# Tuning a nanobody against a DUF4258 protein

The surface this nanobody covers combines an acidic helical face, a glycine-containing turn and a short hydrophobic strand. It belongs to a DUF4258 domain-containing protein from Bdellovibrionales.

Target sequence: MPIKKVTVIQDVITALEGGALIPSKHALLQMKERNIDLSDVEEAVYRAVREEQKDSLTEQGMDWKYAIRGMNDNGDKDLRLVVVYLDAPKMLLVTAIDKNK

Starting nanobody: QVQLVESGGGLVQAGGSLRLSCAASGSISIILRMGWYRQAPGKERELVAAILASSRTTYADSVKGRFTISRDNAKNTVYLQMNSLKPEDTAVYYCNFGVLVAAAGSYEAEDYWGKGTPVTVSS

A model of the two together, with the target as the first chain:
Amino acid sequence: MPIKKVTVIQDVITALEGGALIPSKHALLQMKERNIDLSDVEEAVYRAVREEQKDSLTEQGMDWKYAIRGMNDNGDKDLRLVVVYLDAPKMLLVTAIDKNK
Amino acid sequence: QVQLVESGGGLVQAGGSLRLSCAASGSISIILRMGWYRQAPGKERELVAAILASSRTTYADSVKGRFTISRDNAKNTVYLQMNSLKPEDTAVYYCNFGVLVAAAGSYEAEDYWGKGTPVTVSS
């Protein structure tokens, strides 16, 4: 079992501020379907807390997918964001879910 | 093809102000981040300011309270208002756009850089 990172929120903020939080094709499509824009994601990251119970392994079991949860600035979207580490400093956003549907 | 063009640099006395502009030409996909970097002679390039899609900004400690980054999304243009300039601000200033580009069935973040605009602050 791969070792879990313990600085996930700080690492996502660092990636975001460096332009290195990269949405996957899947995440971009889901965001369009759910009316989530990049501003919502950014705002949620700055308010995020860990949802460790929602962490999961990738299909090959070699990496962790990390869940974080935060509201946008307007408070109308409560996002679960799922991220994976890439080559530092890059991170991949694999899913964005609005829990206030 | 995307090209970044800086303007607004020059020579100014300490305590003065300059406003830098950087406009992108060509087709741009999703912009992740716009920013300004600077490089003084004999030093490494350093971040000065960045602005995100949410309009959240970050600044180097040395410029906080004196410099303001802003953008005009309709013109794909980023600005740096530089007030209370000091001789230590003397550098070549480069604009930078972090852009999402398609790559091999996924996306990558690519950095686009301007050619730089020199700023000289005399005492």
């Amino acid at each position: 079992m791969p070792i879990k990172k313990v600085t996930v929120i700080q690492d996502v903020i660092t990636a975001l501020e460096g332009g290195a939080l990269i949405p996957s094709k899947h995440a971009l499509l889901q965001m369009k379907e759910r009316n989530i824009d990049l501003s919502d994601v950014e705002e949620a990251v700055y308010r995020a807390v860990r949802e460790e119970q929602k962490d999961s392994l990738t299909e090959q079991g070699m990496d962790w997918k990390y869940a974080i949860r935060g509201m946008n600035d307007n408070g109308d979207k409560d996002l679960r964001l799922v991220v994976v580490y890439l080559d530092a400093p890059k991170m991949l956003l694999v899913t964005a879910i609005d829990k206030n549907k | 093809q995307v090209q970044l063009v800086e303007s607004g640099g020059g020579l100014v006395q300490a305590g003065g102000s300059l406003r830098l502009s950087c406009a992108a030409s060509g087709s741009i996909s999703i912009i992740l981040r716009m920013g300004w970097y600077r490089q003084a002679p004999g030093k490494e390039r350093e971040l000065v300011a960045a602005i995100l899609a949410s309009s959240r900004t970050t600044y180097a400690d040395s410029v906080k309270g004196r410099f303001t980054i802003s953008r005009d999304n309709a013109k794909n243009t980023v600005y740096l208002q530089m007030n209370s300039l000091k001789p230590e601000d003397t550098a070549v200033y480069y604009c930078n756009f972090g852009v999402l580009v398609a790559a091999a069935g996924s996306y990558e973040a690519e950095d686009y850089w301007g050619k730089g605009t020199p700023v000289t602050v005399s005492s």

All structures and outcomes here come from computation, with nothing measured at the bench. Numbering runs sequentially along each chain rather than following an antibody scheme. Substitutions are always in the binder, and each variant is compared with the parent sequence, the best design so far.

## L32→T

L32, in CDR1, rests against target G19. With threonine there, the nanobody is predicted to bind much more loosely.

T32 only grazes target L38 and E42, and binder R33 also loses contact with G19. A short, polar side chain probably covers this turn less well than leucine.

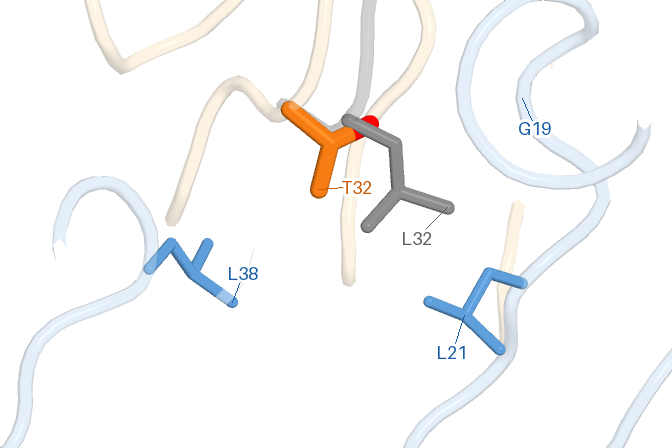
L32→T near target G19, L21 and L38, with the old side chain gray, the new one orange and target residues blue. Only one of the repeated predictions is pictured each time, with dashes for its possible hydrogen bonds; some don't hold up in repeat predictions, and the text doesn't count them.

## L32→I/E108→Q

L32 covers target G19, while E108 in CDR3 brushes target K90. These substitutions render the modelled binder less sticky.

I32 still meets G19, but binder R33 no longer does, and Q108 has no steady partner. Either the altered branching or the lost negative charge could be responsible.

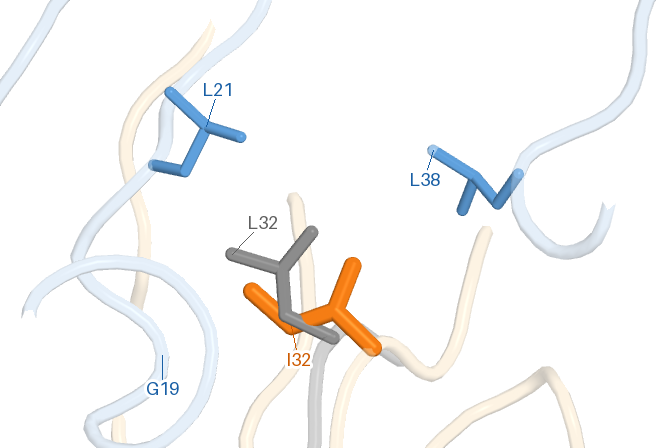
L32→I beside target G19, L21 and L38.

## L52→R/G105→T

L52 in CDR2 lies against target L16 and E42, and G105 in CDR3 skims target K25. The pair yields a binder predicted to grip far less firmly.

No reliable pose emerges, so contacts cannot explain the loss. Arginine may fit poorly in a space suited to leucine, but its effect is not isolated.

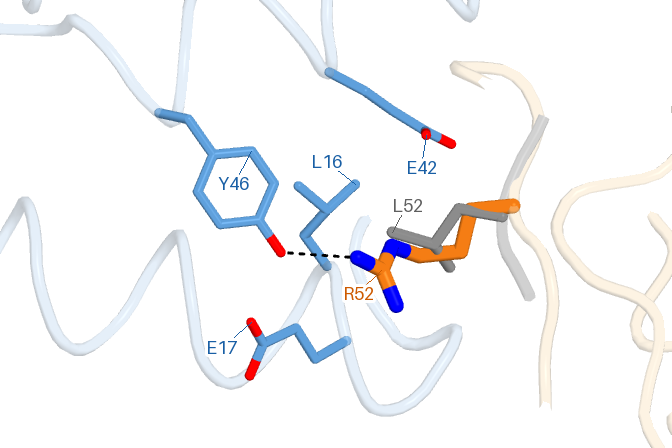
L52→R with target L16, E17, E42 and Y46.

## I30→S/E108→Q

I30 in CDR1 touches target L28 and L38, while E108 barely reaches target K90. Computed affinity drops sharply relative to the parent sequence.

The variant cannot be placed with confidence. Serine plausibly gives up hydrophobic contact with the two leucines, though Q108 may contribute to the loss.

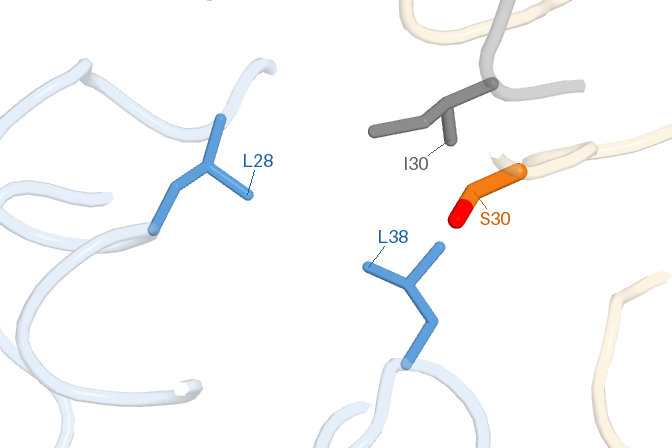
I30→S with target L28 and L38.

## A53→N/E108→D

A53 in CDR2 makes a backbone hydrogen bond to target E42, and E108 sits at the fringe of target K90. This variant's predicted binding far outperforms the parent's, and both substitutions are carried forward.

N53 contacts target L38, makes backbone hydrogen bonds to S39 and E42, and adds a side-chain bond to E42. D108 forms a salt bridge with K90, and binder Y107 gains contact with target S24. Both new residues seem to place polar groups well, so neither earns sole credit.

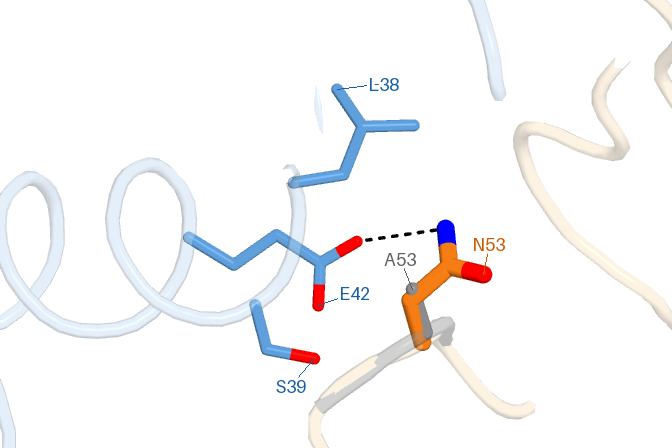
A53→N against target L38, S39 and E42.

## R56→H/S106→G

R56 in CDR2 touches target E43 and Y46 and forms a salt bridge with D73, but lies near the target's positive R47. S106 in CDR3 has no steady contact. The variant is expected to surpass the parent sequence, and it becomes the new parent.

H56 lies against Y46 and hydrogen-bonds to it, while G106 grazes target K25. The new bond and reduced repulsion may offset the lost salt bridge, and glycine may help CDR3 settle.

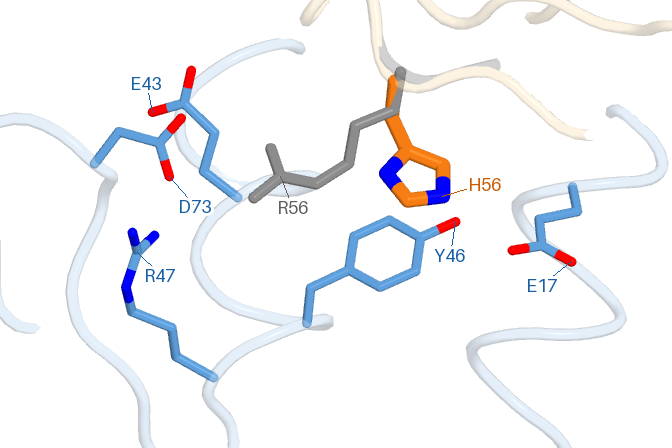
R56→H among target E17, E43, Y46, R47 and D73.

## L100→F

L100 in CDR3 sits on target P23. With phenylalanine, the nanobody is predicted to bind more loosely.

F100 reaches target I22, P23 and L28, but binder Y107 loses its contact with L28. The larger ring may be gaining ground at a neighbor's expense, so check the surrounding residues whenever you add bulk.

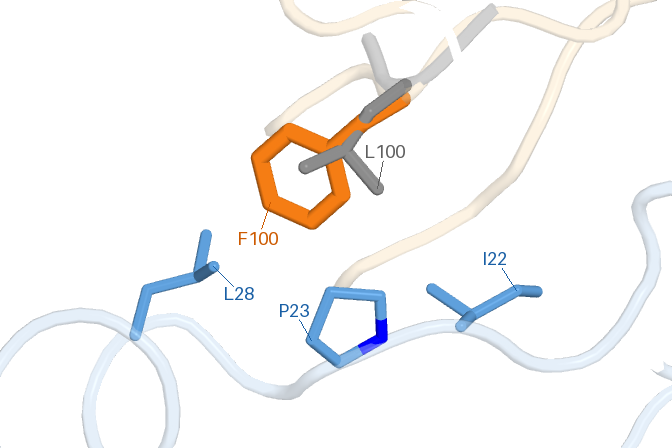
L100→F beside target I22, P23 and L28.

## L32→V

Valine shortens the side chain that covers target G19. In the prediction, this leaves the binder less sticky.

V32 keeps G19 and binder L100 gains target I22, but binder N53 and Y107 lose target L38 and S24, respectively. Threonine, isoleucine and valine all branch next to the backbone, which suggests that this site prefers leucine's more distant branch.

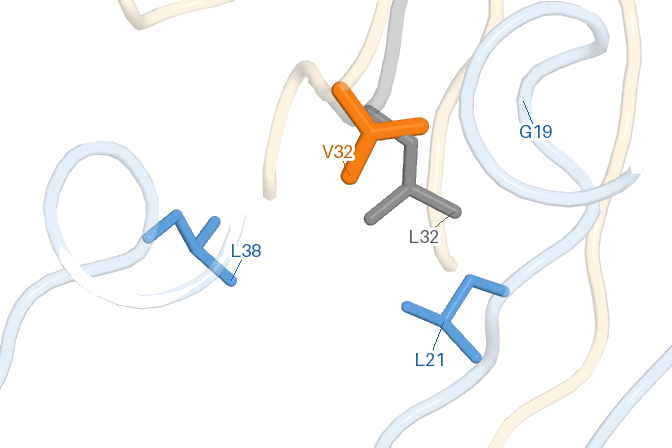
L32→V near target G19, L21 and L38.

## L52→I/N53→T

L52 contacts target L16, E42 and Y46, while N53 touches target L38 and bonds to S39 and E42. The resulting binder is expected to grip far less firmly.

I52 keeps the same partners, but T53 lacks the backbone bond to S39, and binder H56 loses its bond to Y46. Two adjacent β-branched residues may distort CDR2 enough to disrupt these bonds.

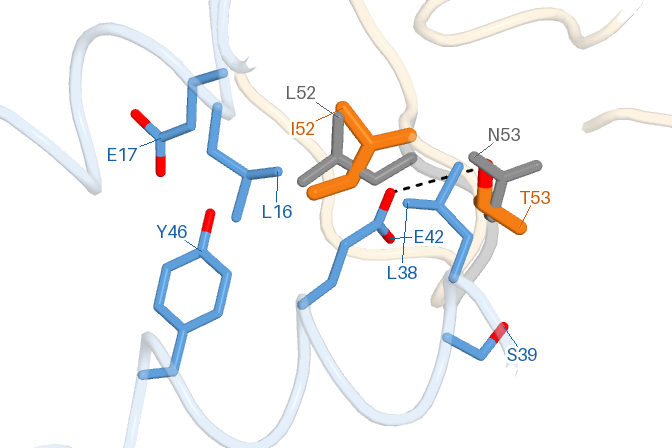
L52→I/N53→T with target L16, L38, S39, E42 and Y46.

## I31→V

I31 in CDR1 makes only glancing contact with target L38. Computed affinity with valine roughly matches that of the parent sequence, which stays in place.

V31 touches L38 just as lightly, so the missing carbon probably did little at the interface.

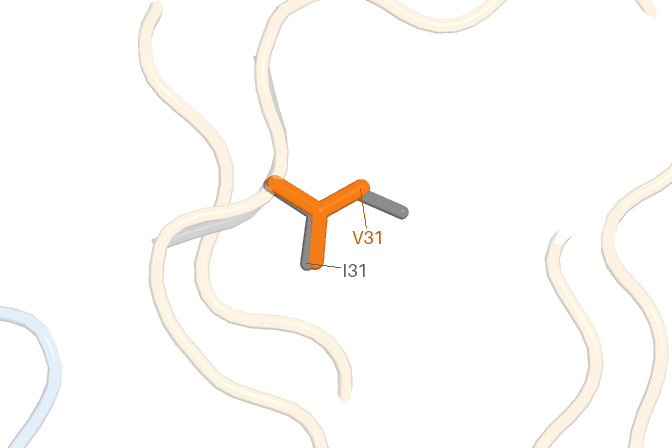
I31→V, with no target residue close enough to be drawn.

## S54→N

S54 in CDR2 nestles against target S39, E42 and E43, with backbone bonds to the first two and a side-chain bond to E42. The variant's modelled binding underperforms the parent's by a wide margin.

N54 touches the same residues but keeps only the backbone bond to E42. New contacts from binder N53 to E42 and binder T58 to target E17 do not compensate. Serine's small size and hydroxyl appear well matched to this spot.

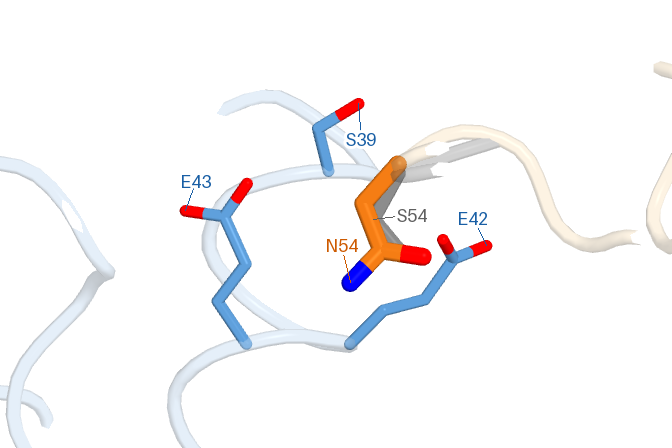
S54→N against target S39, E42 and E43.

## R33→A/L52→I

R33 in CDR1 bonds to the backbone of target E17 and lies over G18 and G19. L52 contacts target L16, E42 and Y46. Given these substitutions, the variant is expected to fall far short of the parent sequence.

Its pose is too uncertain to read. Alanine cannot reproduce arginine's hydrogen bond, but I52 also appeared in an earlier large loss and may share the blame.

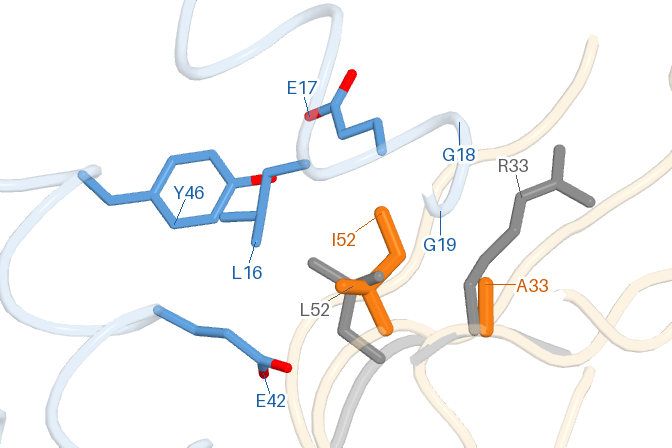
R33→A/L52→I laid onto the parent's pose, with target L16, E17, G18, G19, E42 and Y46.

## I30→N/N53→Y

In this parent, I30 touches target L28, and N53 engages target L38, S39 and E42. The variant is predicted to bind much more loosely.

N30 has no stable contact, and Y53 retains only L38 and the backbone bond to E42. Binder S54 loses target E43, while binder T58 gains target E17. Lost hydrophobic contact and lost hydrogen bonds could both matter.

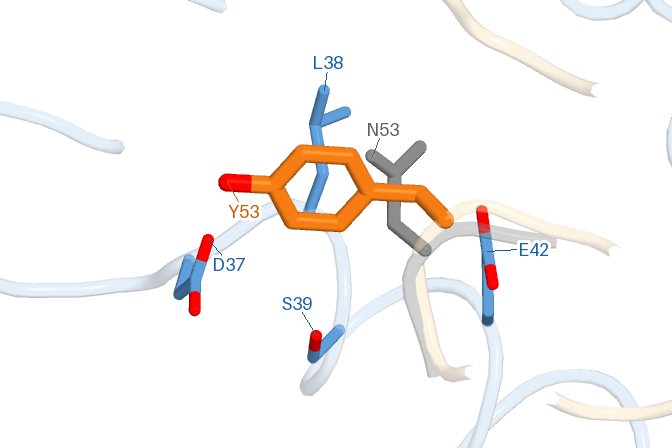
N53→Y near target D37, L38, S39 and E42.

## G98→I

G98 in CDR3 has no steady contact with the target. Isoleucine renders the modelled binder stickier, and it joins the parent sequence.

I98 now rests on target G19. Glycine leaves its backbone exposed, and the added hydrophobic side chain probably fills space above that part of the target.

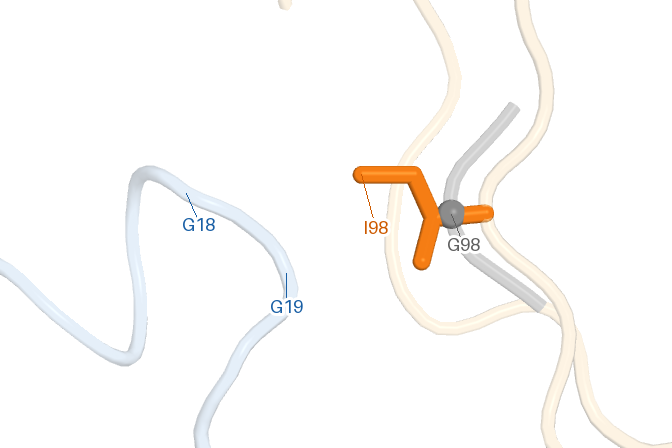
G98→I beside target G18 and G19.

## N53→K/S54→H

N53 and S54 both hydrogen-bond to target S39 and E42. Replacing them yields a binder predicted to grip far less firmly.

K53 keeps only a backbone bond to E42, H54 hardly reaches S39, and binder I30 loses target L28. Although lysine complements the acidic helix in charge, close fit and bond geometry seem to matter more.

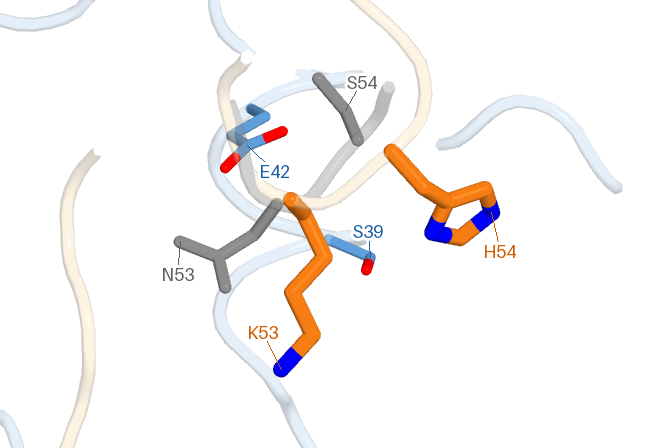
N53→K/S54→H with target S39 and E42, the parent laid onto the variant's pose.

## H56→R/V99→L

H56 now bonds to target E17 and Y46, while V99 in CDR3 has no steady partner. Predicted affinity is about level with the parent's, and neither substitution is kept.

R56 recovers its contacts with target E43 and Y46 and its salt bridge to D73, again close to R47. The two sets of interactions may be comparable, unless L99, which makes no steady contact, masks a difference. This cautions against crediting histidine alone for the earlier gain.

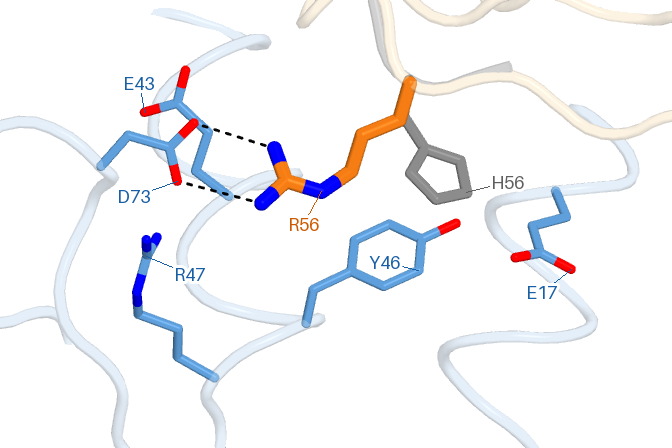
H56→R among target E17, E43, Y46, R47 and D73.

## L52→H/L100→M

L52 lies against target L16 and E42, and L100 against target P23. In the calculation, this variant's binding greatly underperforms the parent's.

There is no dependable pose to explain why. Every replacement of L52 has accompanied a large loss, which suggests a preference for leucine, but each came with a second substitution.

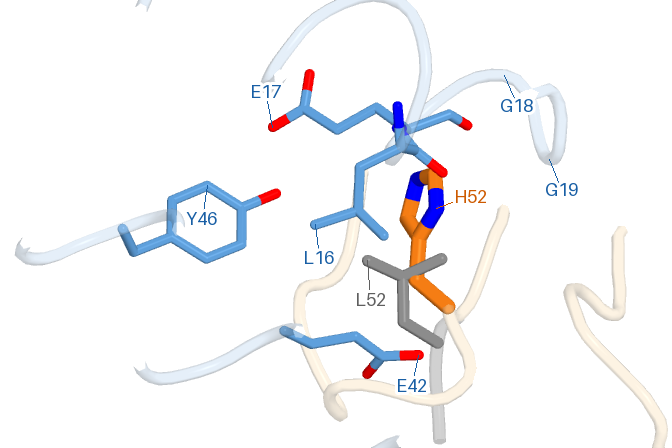
L52→H laid onto the parent's pose, near target L16, E17, E42 and Y46.

## A109→R

A109 in CDR3 touches target I22. With arginine, the variant is expected to roughly equal the parent sequence, so alanine stays.

R109 bonds to the backbone of target G18 and G19 and contacts G19, A20, I22 and K90. These extra contacts bring no clear gain, perhaps because ordering and desolvating a long, charged side chain costs as much as it returns.

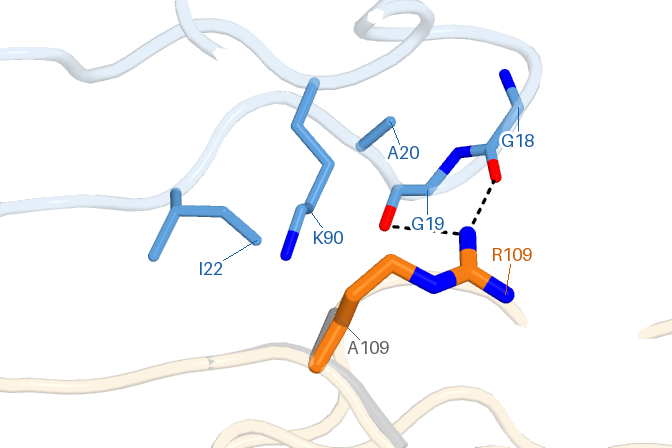
A109→R with target G18, G19, A20, I22 and K90.

## The resulting design

The best design carries A53→N/R56→H/G98→I/S106→G/E108→D and is predicted to bind far more tightly than the starting nanobody, with a confidently modelled interface.

Final sequence: QVQLVESGGGLVQAGGSLRLSCAASGSISIILRMGWYRQAPGKERELVAAILNSSHTTYADSVKGRFTISRDNAKNTVYLQMNSLKPEDTAVYYCNFIVLVAAAGGYDAEDYWGKGTPVTVSS

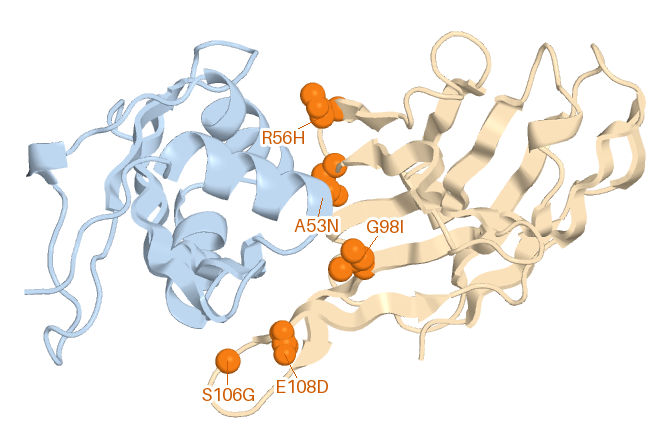
The final complex, with the target pale blue, the binder pale orange and side chains that differ from the start as orange spheres.

## What this target wants from a binder

At the acidic helix, the predictions favor compact hydrogen-bonding residues: binder N53 and S54 against target S39 and E42, with L52 alongside on target L16. Binder position 56, beside target Y46, appears to accept histidine or arginine.

Over the target's E17–G19 turn, they favor hydrophobic cover from binder L32 and I98, with R33 bonding to the target backbone. Elsewhere, the favored design keeps binder I30 on target L28 and L38, L100 on target P23, Y107 along target S24, K25 and L28, and an acidic D108 opposite target K90. Several of these preferences rest on paired substitutions, and Y107 was never varied.

The predictions argue against β-branched residues at binder position 32, phenylalanine at 100 and larger side chains at 54. More tentatively, they discourage polar residues at 30 and replacing R33, L52 or N53. Added contacts alone are a poor guide, so judge each by whether the existing hydrogen bonds and neighboring contacts survive.